# A helical minibinder against an eL8/eL30/eS12/Gadd45 domain

The starting design was a 67-residue minibinder that laid its second and third helices against a largely helical face of its target, a ribosomal protein eL8/eL30/eS12/Gadd45 domain-containing protein from Characiphysae.

Target sequence: MVNENKSLVEALQSADADGRVTVGVYECAKIMTDDPDSVSFCVLAMDEEFECDIALQIHFTLIQAFCFDNDISIVRVNDVQRLAEIVSAKDETEDCHCLLITSPADGSWEDPALEKLHMFCEESRRSNDWLPEITLPAR

Starting design: SSEMEELYKKMKVIGRRAVRKLERRAKENPGFGKYAKEMKALLKEFEKIESSETAEKVLKLMREILQ

The predicted pose of the binder on its target:
């Protein structure tokens, strides 16, 4: 049984500790286009700001299509602040609407929490949910 | 203003490129059809945007993704 909200927090914390989290729509897009094989997981924050921002909506459509084309697991969350708390205390990124988890350079190890997230995304796609939502616990 | 008009022209060119790429992919994989449709609709809504800052952000990111 997959507990996706716990798995997402664990995967982000582990990747952040390893320096494998990229934050920001522009920064993520650059990695995706420069080295797509290094991208393991993508998170989009679709909050109230996103709902009123045509530019973000255009960007997110392109990112979703890219992830689909490259078999990159992707989820959406609706709490940008909680997401920023999990990964960002160091730099205070202005743009926590898009996050990437990249693989280690040698490709030798995969986080068990991330494996569970991949299974969750695969199951969601079988149910025709191509951008499943994960609800992060409020604080 | 002529600066906003120029930005709209650039966005139309890059936007058509984005739609054509998604439609080409949709021929190979029908799942891409929804992204092409969404992009067309969003580009029509983009033409209503009056902020040059917003237009420039969209242009910059689309260039990055479409290379």
């Amino acid at each position: 049984m997959v507990n996706e909200n716990k798995s997402l927090v664990e995967a982000l914390q582990s990747a952040d500790a390893d320096g494998r989290v990229t934050v920001g729509v522009y920064e993520c897009a650059k990695i995706m286009t420069d080295d797509p094989d290094s991208v393991s997981f993508c998170v989009l924050a679709m909050d109230e700001e996103f709902e009123c921002d045509i530019a973000l909506q255009i960007h997110f459509t392109l990112i979703q299509a890219f992830c689909f084309d490259n078999d990159i697991s992707i989820v959406r969350v609706n709490d940008v602040q909680r997401l920023a708390e999990i990964v960002s205390a160091k730099d205070e990124t202005e743009d926590c609407h898009c996050l990437l988890i990249t693989s280690p350079a040698d490709g030798s190890w995969e986080d068990p929490a991330l494996e569970k997230l991949h299974m969750f995304c695969e199951e969601s796609r079988r149910s025709n949910d191509w951008l499943p939502e994960i609800t992060l616990p409020a604080r | 203003s002529s600066e906003m008009e120029e930005l709209y022209k650039k966005m139309k060119v890059i936007g058509r490129r984005a739609v054509r790429k998604l439609e080409r992919r949709a021929k190979e994989n029908p799942g891409f059809g929804k992204y092409a449709k969404e992009m067309k609709a969003l580009l029509k809504e983009f033409e209503k945007i009056e902020s040059s800052e917003t237009a420039e952000k969209v242009l910059k990111l689309m260039r990055e993704i479409l290379q």

Binder helix 2 followed the target from Ile54 to Asp69, helix 3 reached target Tyr26, Ala29, His59 and Leu62, and helix 1 supplied a salt bridge to target Asp69. All structures and binding outcomes were computational estimates, and none was measured. Each candidate was made from, and compared with, the best design so far, called the parent. Residues not identified as the target's belong to the binder.

## Helix 3 and the middle of helix 2

The first candidate changed Leu61 to Val on helix 3, where leucine lay against target Val25, Tyr26 and His59. The mutation left a stronger predicted binder, which became the parent. Valine kept the same partners, while nearby Glu64 gained contact with target Ala29 and a hydrogen bond to Thr33, though it also approached the target's like-charged Asp34. The shorter side chain may have let the helix settle differently.

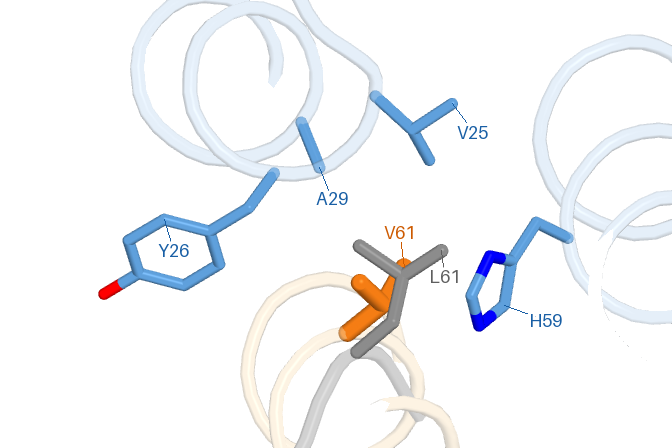
Leu61 to Val, with the old side chain gray, the new one orange, and target Val25, Tyr26, Ala29 and His59 blue. These views use one predicted model apiece and draw its polar contacts as dashes; the text follows the consensus of the predictions, so the two can differ.

Phe32 to Lys and Met39 to Ala were combined on helix 2. Phenylalanine had touched target Ala65, Phe68 and Asp69, and methionine target Ile58, Thr61 and Leu62. In short, the prediction was far worse binding. The candidate could not be placed reliably on the target. Lost hydrophobic packing was a plausible cause, although neither mutation could be singled out.

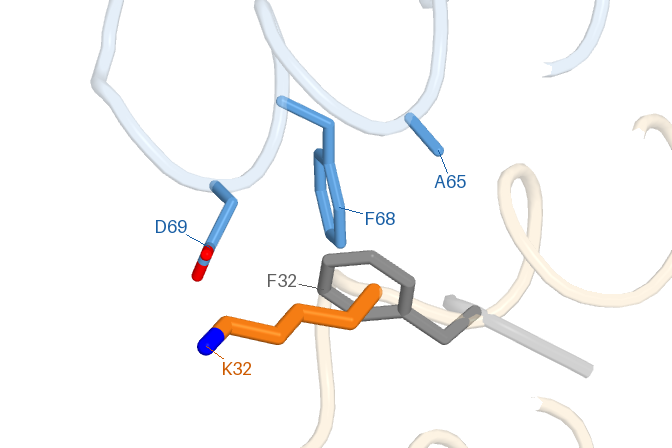
Phe32 to Lys, laid onto the parent's pose, with target Ala65, Phe68 and Asp69.

Met39 to His altered only the residue facing target Ile58, Thr61 and Leu62. In silico, it lowered affinity sharply, and again no dependable binding geometry emerged. A rigid, polar ring probably suited this mostly aliphatic patch poorly.

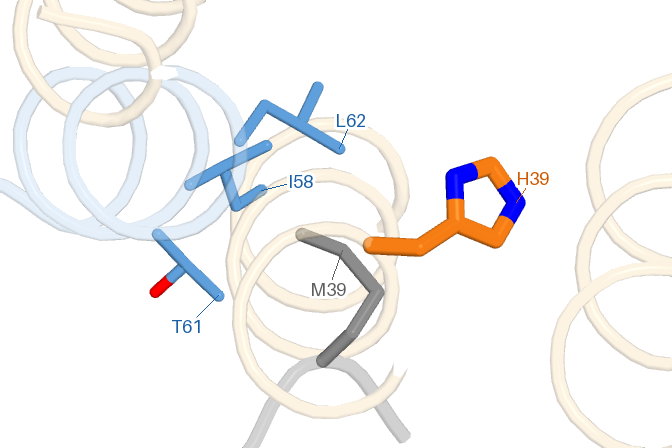
Met39 to His, laid onto the parent's pose, with target Ile58, Thr61 and Leu62.

Met39 to Leu, at the same patch, was paired with Gly31 to Phe, where glycine had only grazed target Phe68. This candidate showed improved predicted binding, and both mutations were carried forward. Phe31 rested on target Phe68 and Trp130, Leu39 touched only target Leu62, and Phe46 gained target Ala55. The added aromatic surface, the compact leucine or both may have helped.

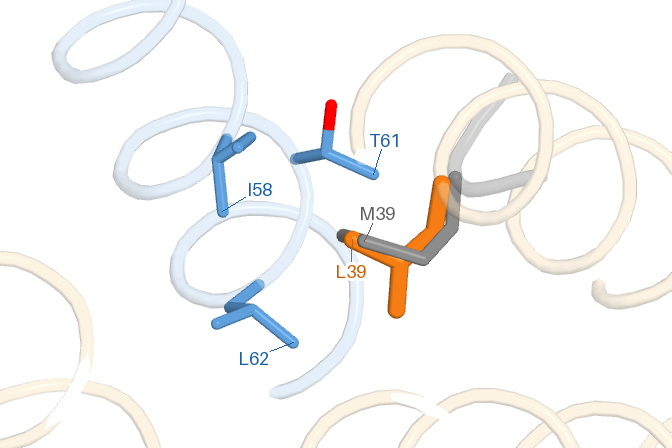
Met39 to Leu beside target Ile58, Thr61 and Leu62.

Val61 to Leu restored the original residue where valine met target Val25, Tyr26 and His59. Introducing it gave much looser modelled binding, so valine stayed. Leucine exchanged target Val25 for Ala29, and Glu64 lost its packing against target Ala29 and Lys30. In this parent, the longer side chain appeared to displace its neighbour.

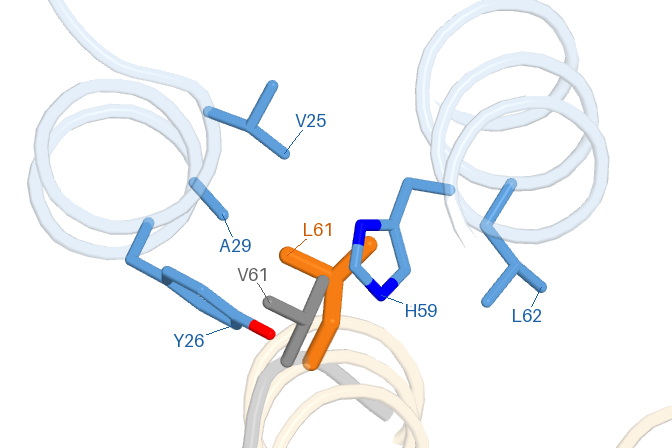
Val61 to Leu among target Val25, Tyr26, Ala29, His59 and Leu62.

## The end of helix 3 and the start of helix 2

Glu64 to Lys reversed the charge of a residue that touched target Tyr26, Ala29 and Lys30, hydrogen-bonded to Thr33 and sat near Asp34. The mutation left an about equally good predicted binder and was not kept. Lysine formed a salt bridge with target Asp34 but gave up the Thr33 bond and Ala29 contact, while Phe46 lost target Ala55. These changes may have cancelled out.

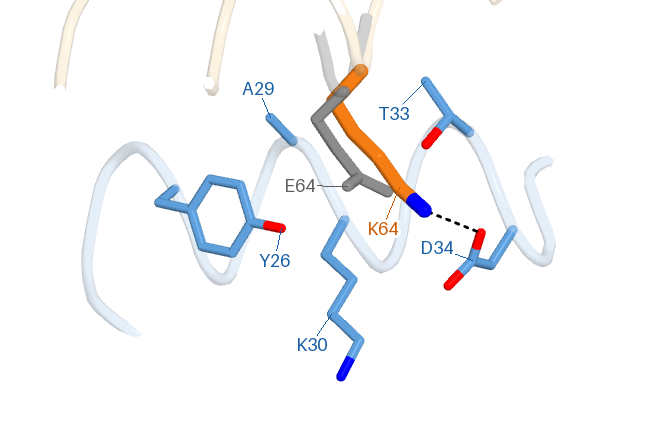
Glu64 to Lys with target Tyr26, Ala29, Lys30, Thr33 and Asp34.

Leu22 to Ala, on helix 1, accompanied Gln67 to Arg at the C-terminus. Leucine had brushed target Ala65, and glutamine target Thr33 and Asp34. Put briefly, far worse binding was expected. Arg67 made a hydrogen bond to target Thr33 and a salt bridge with Asp34, while Ala22 had no lasting contact. Phe32 lost target Asp69, and Leu39 moved from target Leu62 to Thr61. Leu22 might have supported the binder's own fold, but the contacts did not explain so large a drop.

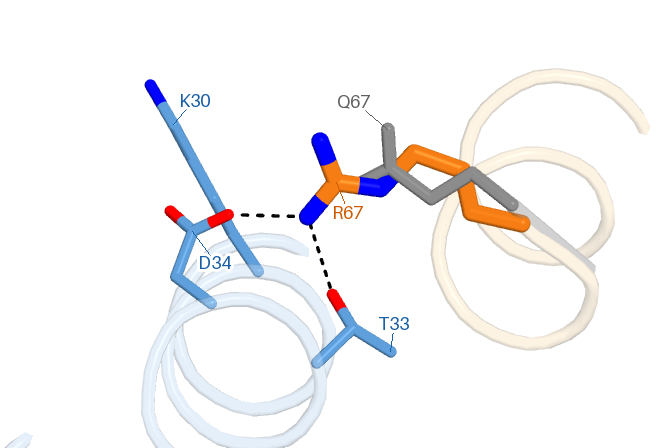
Gln67 to Arg near target Lys30, Thr33 and Asp34.

The next candidate joined Phe31 to Gln with Ile65 to Phe. Phe31 had rested on target Phe68 and Trp130, and Ile65 on target Ala29 and Leu62. Predicted affinity went up, and both mutations entered the parent. Gln31 kept the same partners, while Phe65 added target Met32, Thr33, Ile63 and Phe66. Fuller occupation of this largely hydrophobic hollow was a likely reason, though the two mutations were not tested separately.

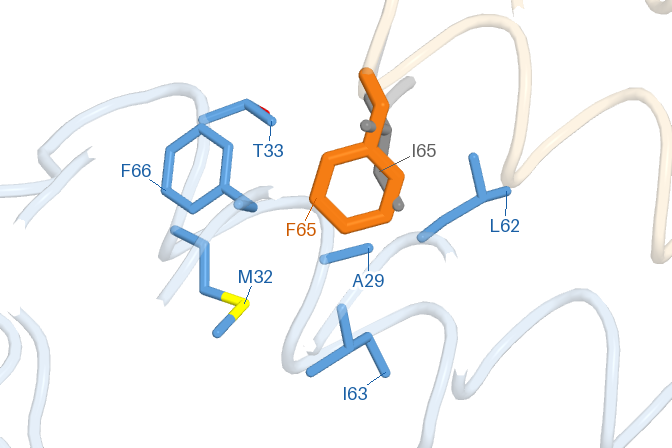
Ile65 to Phe among target Ala29, Met32, Thr33, Leu62, Ile63 and Phe66.

Tyr35 to Lys was combined with Phe65 to Ile. Tyrosine had lain across target Thr61, Gln64, Ala65 and Phe68, and phenylalanine in the hollow just described. The candidate showed greatly reduced binding in the prediction. The binder adopted a different pose, in which neither new residue held a consistent contact. Removing an aromatic ring from each contacting helix may have left too little to fix the original orientation.

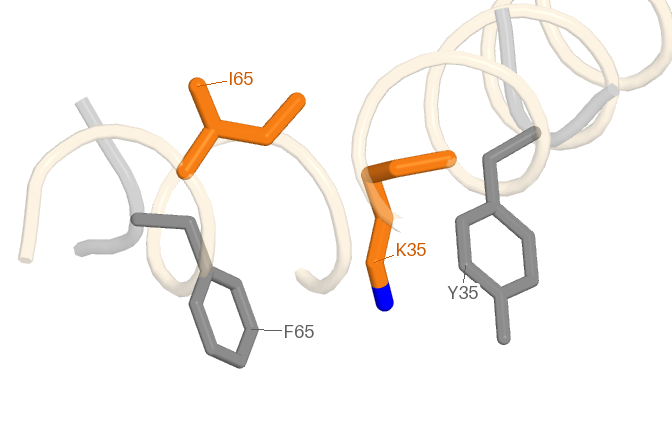
Tyr35 to Lys and Phe65 to Ile, with the parent laid onto the new pose and no target residue close enough to draw.

Phe65 to Ile, in the same hollow, was then paired with Val61 to Met, where valine touched target Tyr26 and His59. Introducing these gave looser computed binding. Met61 reached target Ala29, His59 and Leu62, Ile65 retained only target Leu62 and Phe66, and both Lys60 and Glu64 came away from target Tyr26. Either the emptier hollow or that rearrangement could have been responsible.

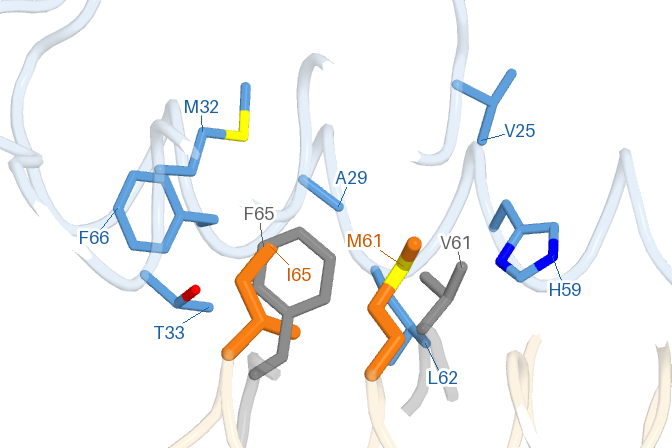
Phe65 to Ile and Val61 to Met, with target residues including Ala29, His59, Leu62 and Phe66.

## Helix 2 from target Thr61 to Ile54

Glu38 to Gln removed the charge from a side chain that touched and hydrogen-bonded to target Thr61. It left the binder about as good in the prediction, and glutamate was retained. Glutamine made the same contacts, suggesting that the bond needed no charge.

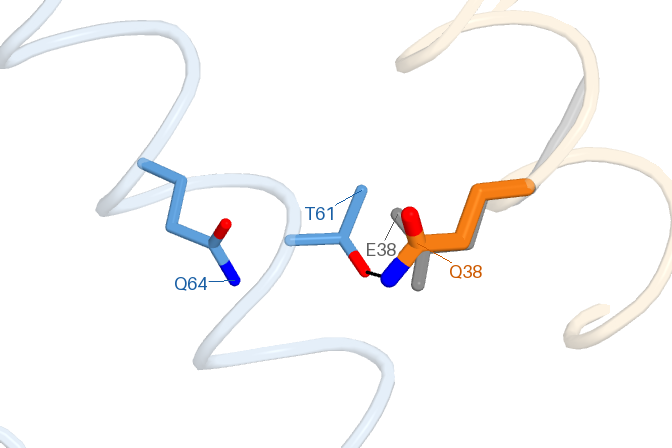
Glu38 to Gln beside target Thr61 and Gln64.

Phe46 to Val shortened a residue that pressed against target Ile54 and Ile58. In short, better binding was predicted, and this candidate became the parent. Valine hardly reached either isoleucine, but Leu39 gained target Ile58, Lys48 gained target Ile54, and Ile49 shifted from target Ile54 to Ala55. Less bulk may have let helix 2 seat better, outweighing the loss of Glu64's hydrogen bond to target Tyr26 and Phe65's contact with target Ala29.

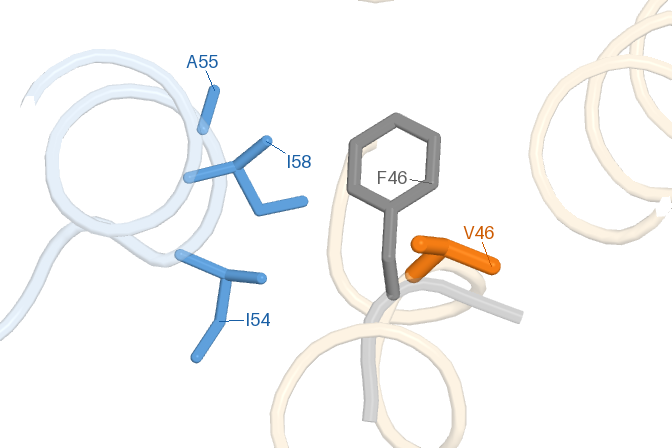
Phe46 to Val with target Ile54, Ala55 and Ile58.

Arg25 to Leu and Glu45 to Tyr replaced, respectively, the salt-bridge partner of target Asp69 and a residue leaning on target Ile54. In silico, the pair made little difference to affinity and was set aside. Leu25 found no stable partner, while Tyr45 stayed on target Ile54 and Glu64 regained its bond to target Tyr26. The salt bridge was perhaps worth little, or its loss was offset.

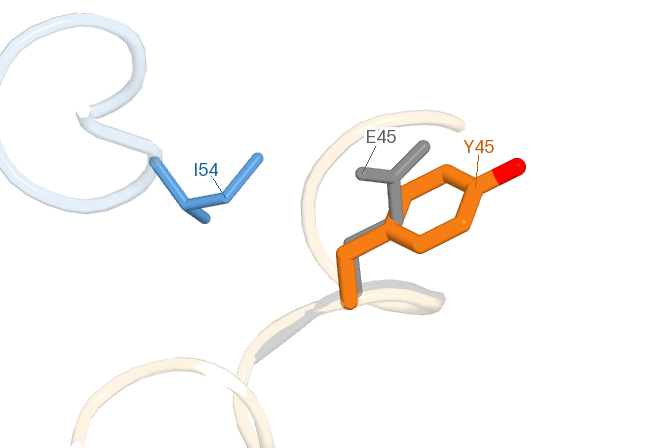
Glu45 to Tyr beside target Ile54.

Lys48 to Trp changed another neighbour of target Ile54, at the end of helix 2. Predicted affinity stayed about the same, and lysine remained. Tryptophan touched the same residue and found no others, so this edge probably offered little for a large ring to cover.

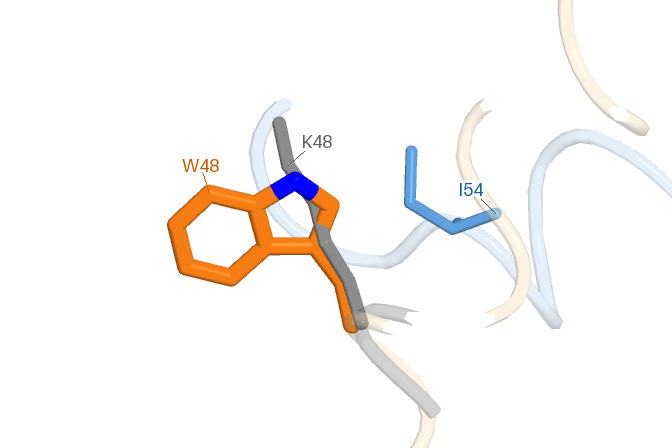
Lys48 to Trp beside target Ile54.

## The centre of the interface and the rim at target Phe68

Val61 to Leu was tried again, with valine now touching target Tyr26, His59 and Leu62. Introducing it gave roughly steady modelled binding, and the parent stood. Leucine met target Ala29, His59, Leu62 and Phe66, while Lys60 and Glu64 lost packing on target Tyr26 and Lys57 gained it. The contrast with the earlier large penalty suggested that the intervening mutations at positions 31, 46 and 65 had changed how much bulk fitted here.

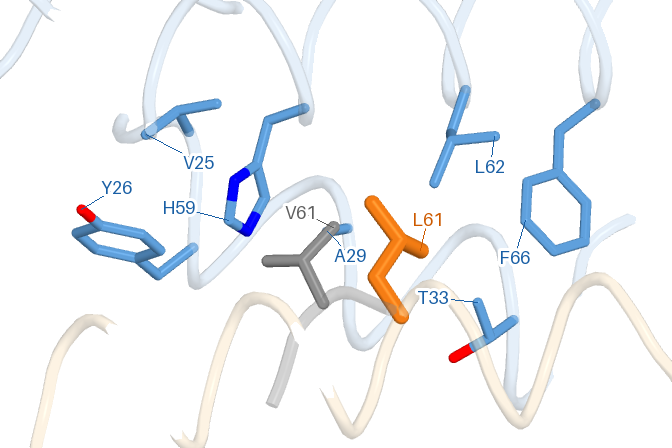
Val61 to Leu, with target residues including Tyr26, Ala29, His59, Leu62 and Phe66.

Leu39 to Trp came with Leu42 to Lys. Both leucines had touched target Ile58, and Leu42 also met target Ile54 and Gln57. The mutations left a far weaker predicted binder. Yet Trp39 reached target Ile58, Thr61 and Leu62, and Lys42 kept its partners and added a hydrogen bond to target Gln57. Because Val61 and Met62 both lost target Leu62, the large ring may have wedged helix 3 away, although a cost from lysine could not be excluded.

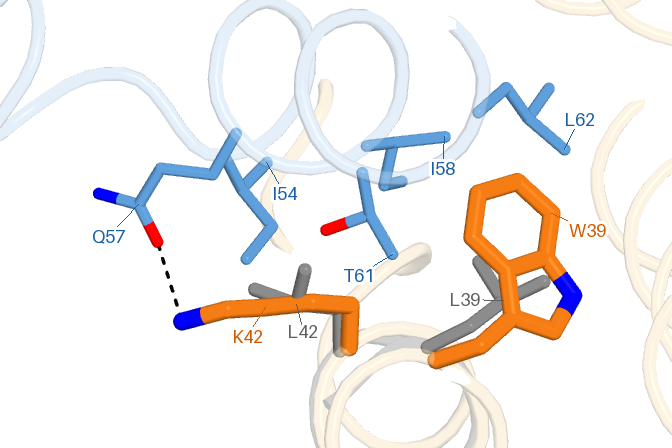
Leu39 to Trp and Leu42 to Lys with target Ile54, Gln57, Ile58, Thr61 and Leu62.

Phe32 to Val was paired with Val61 to Asn. Phenylalanine had touched target Phe68 and Asp69, and valine target Tyr26, His59 and Leu62. In brief, worse binding was expected. Val32 only skimmed target Asp69, while Asn61 hydrogen-bonded to target His59 but lost the other partners. One new polar bond probably could not replace the hydrophobic packing given up across the two sites.

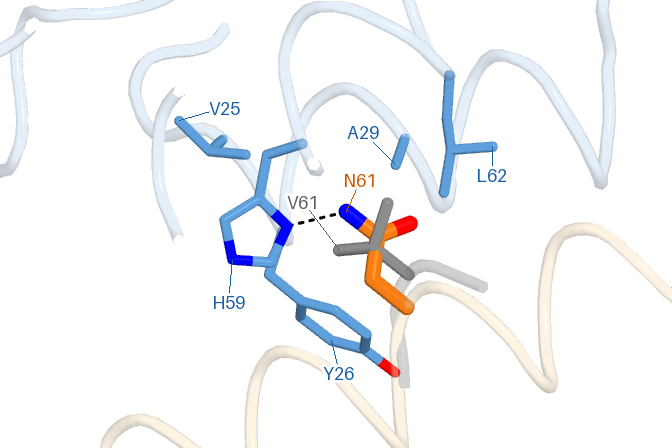
Val61 to Asn among target Val25, Tyr26, Ala29, His59 and Leu62.

Leu22 to Lys and the loop mutation Asn29 to Asp altered residues in marginal contact with target Ala65 and Trp130, respectively. In silico, affinity was essentially unaltered, and neither was kept. Lys22 settled against target Ala65 and Asp29 against target Phe68, and Lys57 gained a salt bridge with target Asp95. Losses may have balanced these gains, since Gln31 left target Trp130 and Leu39 left target Ile58.

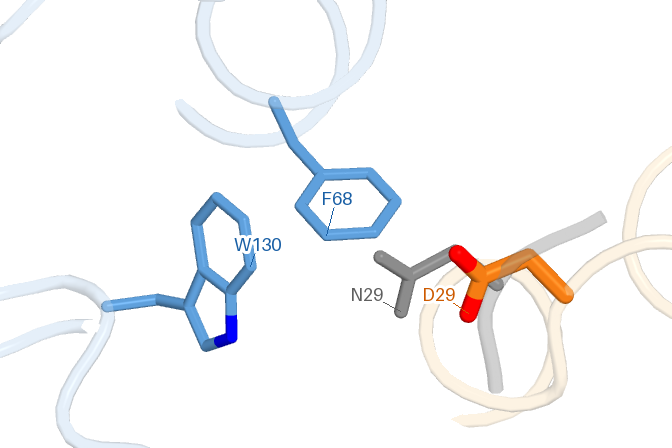
Asn29 to Asp near target Phe68 and Trp130.

Leu42 to Glu, facing target Ile54, Gln57 and Ile58, was combined with Val61 to Leu, facing target Tyr26, His59 and Leu62. Predicted affinity stayed about level, so the parent was retained. Glu42 preserved leucine's contacts and took over the hydrogen bond to target Thr61 from Glu38, while Leu61 again reached target Ala29 and Phe66. Since Leu61 alone had been neutral in this parent, position 42 appeared to tolerate glutamate, perhaps because its methylene groups could still pack.

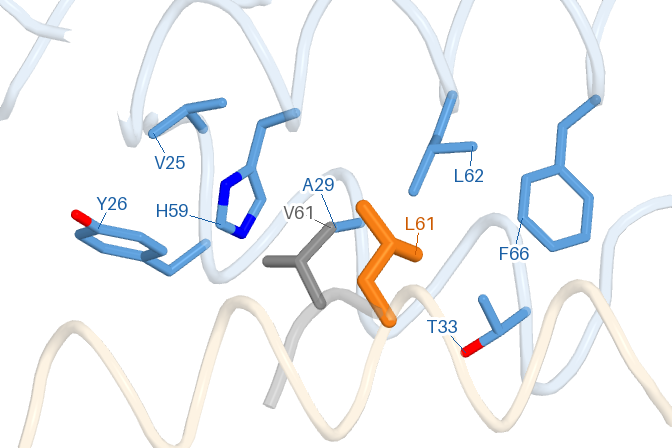
Val61 to Leu in the double mutant, with target residues including Tyr26, Ala29, His59, Leu62 and Phe66.

## The interface as a whole

The best design was the candidate that introduced Phe46 to Val. Relative to the start it also carried Gly31 to Gln, Met39 to Leu, Leu61 to Val and Ile65 to Phe. Its predicted binding was far better than the starting design's, and its interface was modelled with confidence.

Final design: SSEMEELYKKMKVIGRRAVRKLERRAKENPQFGKYAKELKALLKEVEKIESSETAEKVLKVMREFLQ

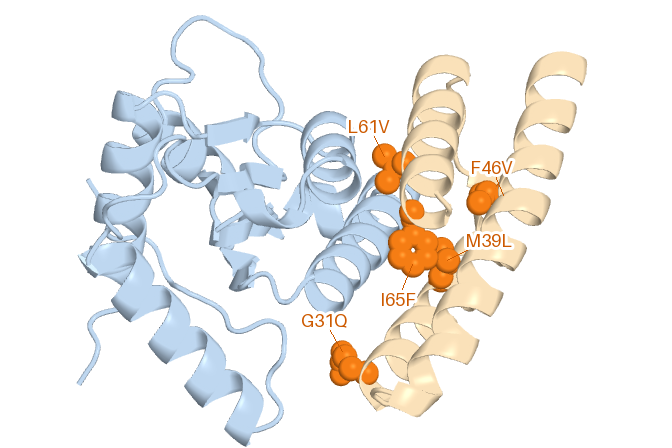
The final complex, with the target pale blue, the binder pale orange and the side chains that differ from the start as orange spheres.

The predictions favored a hydrophobic centre of well-matched size over target Ile58, His59, Leu62 and Phe66. At binder position 39 this meant a medium aliphatic residue such as leucine. Histidine there was strongly disfavored, as were pairs containing alanine or tryptophan. Valine was the most dependable choice at 61, with leucine tolerated only in the later parent, and valine was preferred to phenylalanine at 46. Aromatic residues at 65, against target Leu62 and Phe66, and at 32 and 35, around target Phe68, also appeared to carry the interface, although that evidence came entirely from paired mutations.

The edges were more permissive, accepting glutamine at 38, tyrosine at 45, tryptophan at 48 and lysine at 64 without predicted gain, and no candidate that added a salt bridge to target Asp34 improved on its parent. Overall, the predictions favored keeping the aromatic contacts, avoiding polar or oversized residues at 39 and 61, and choosing side chains that let both helices rest on the target together.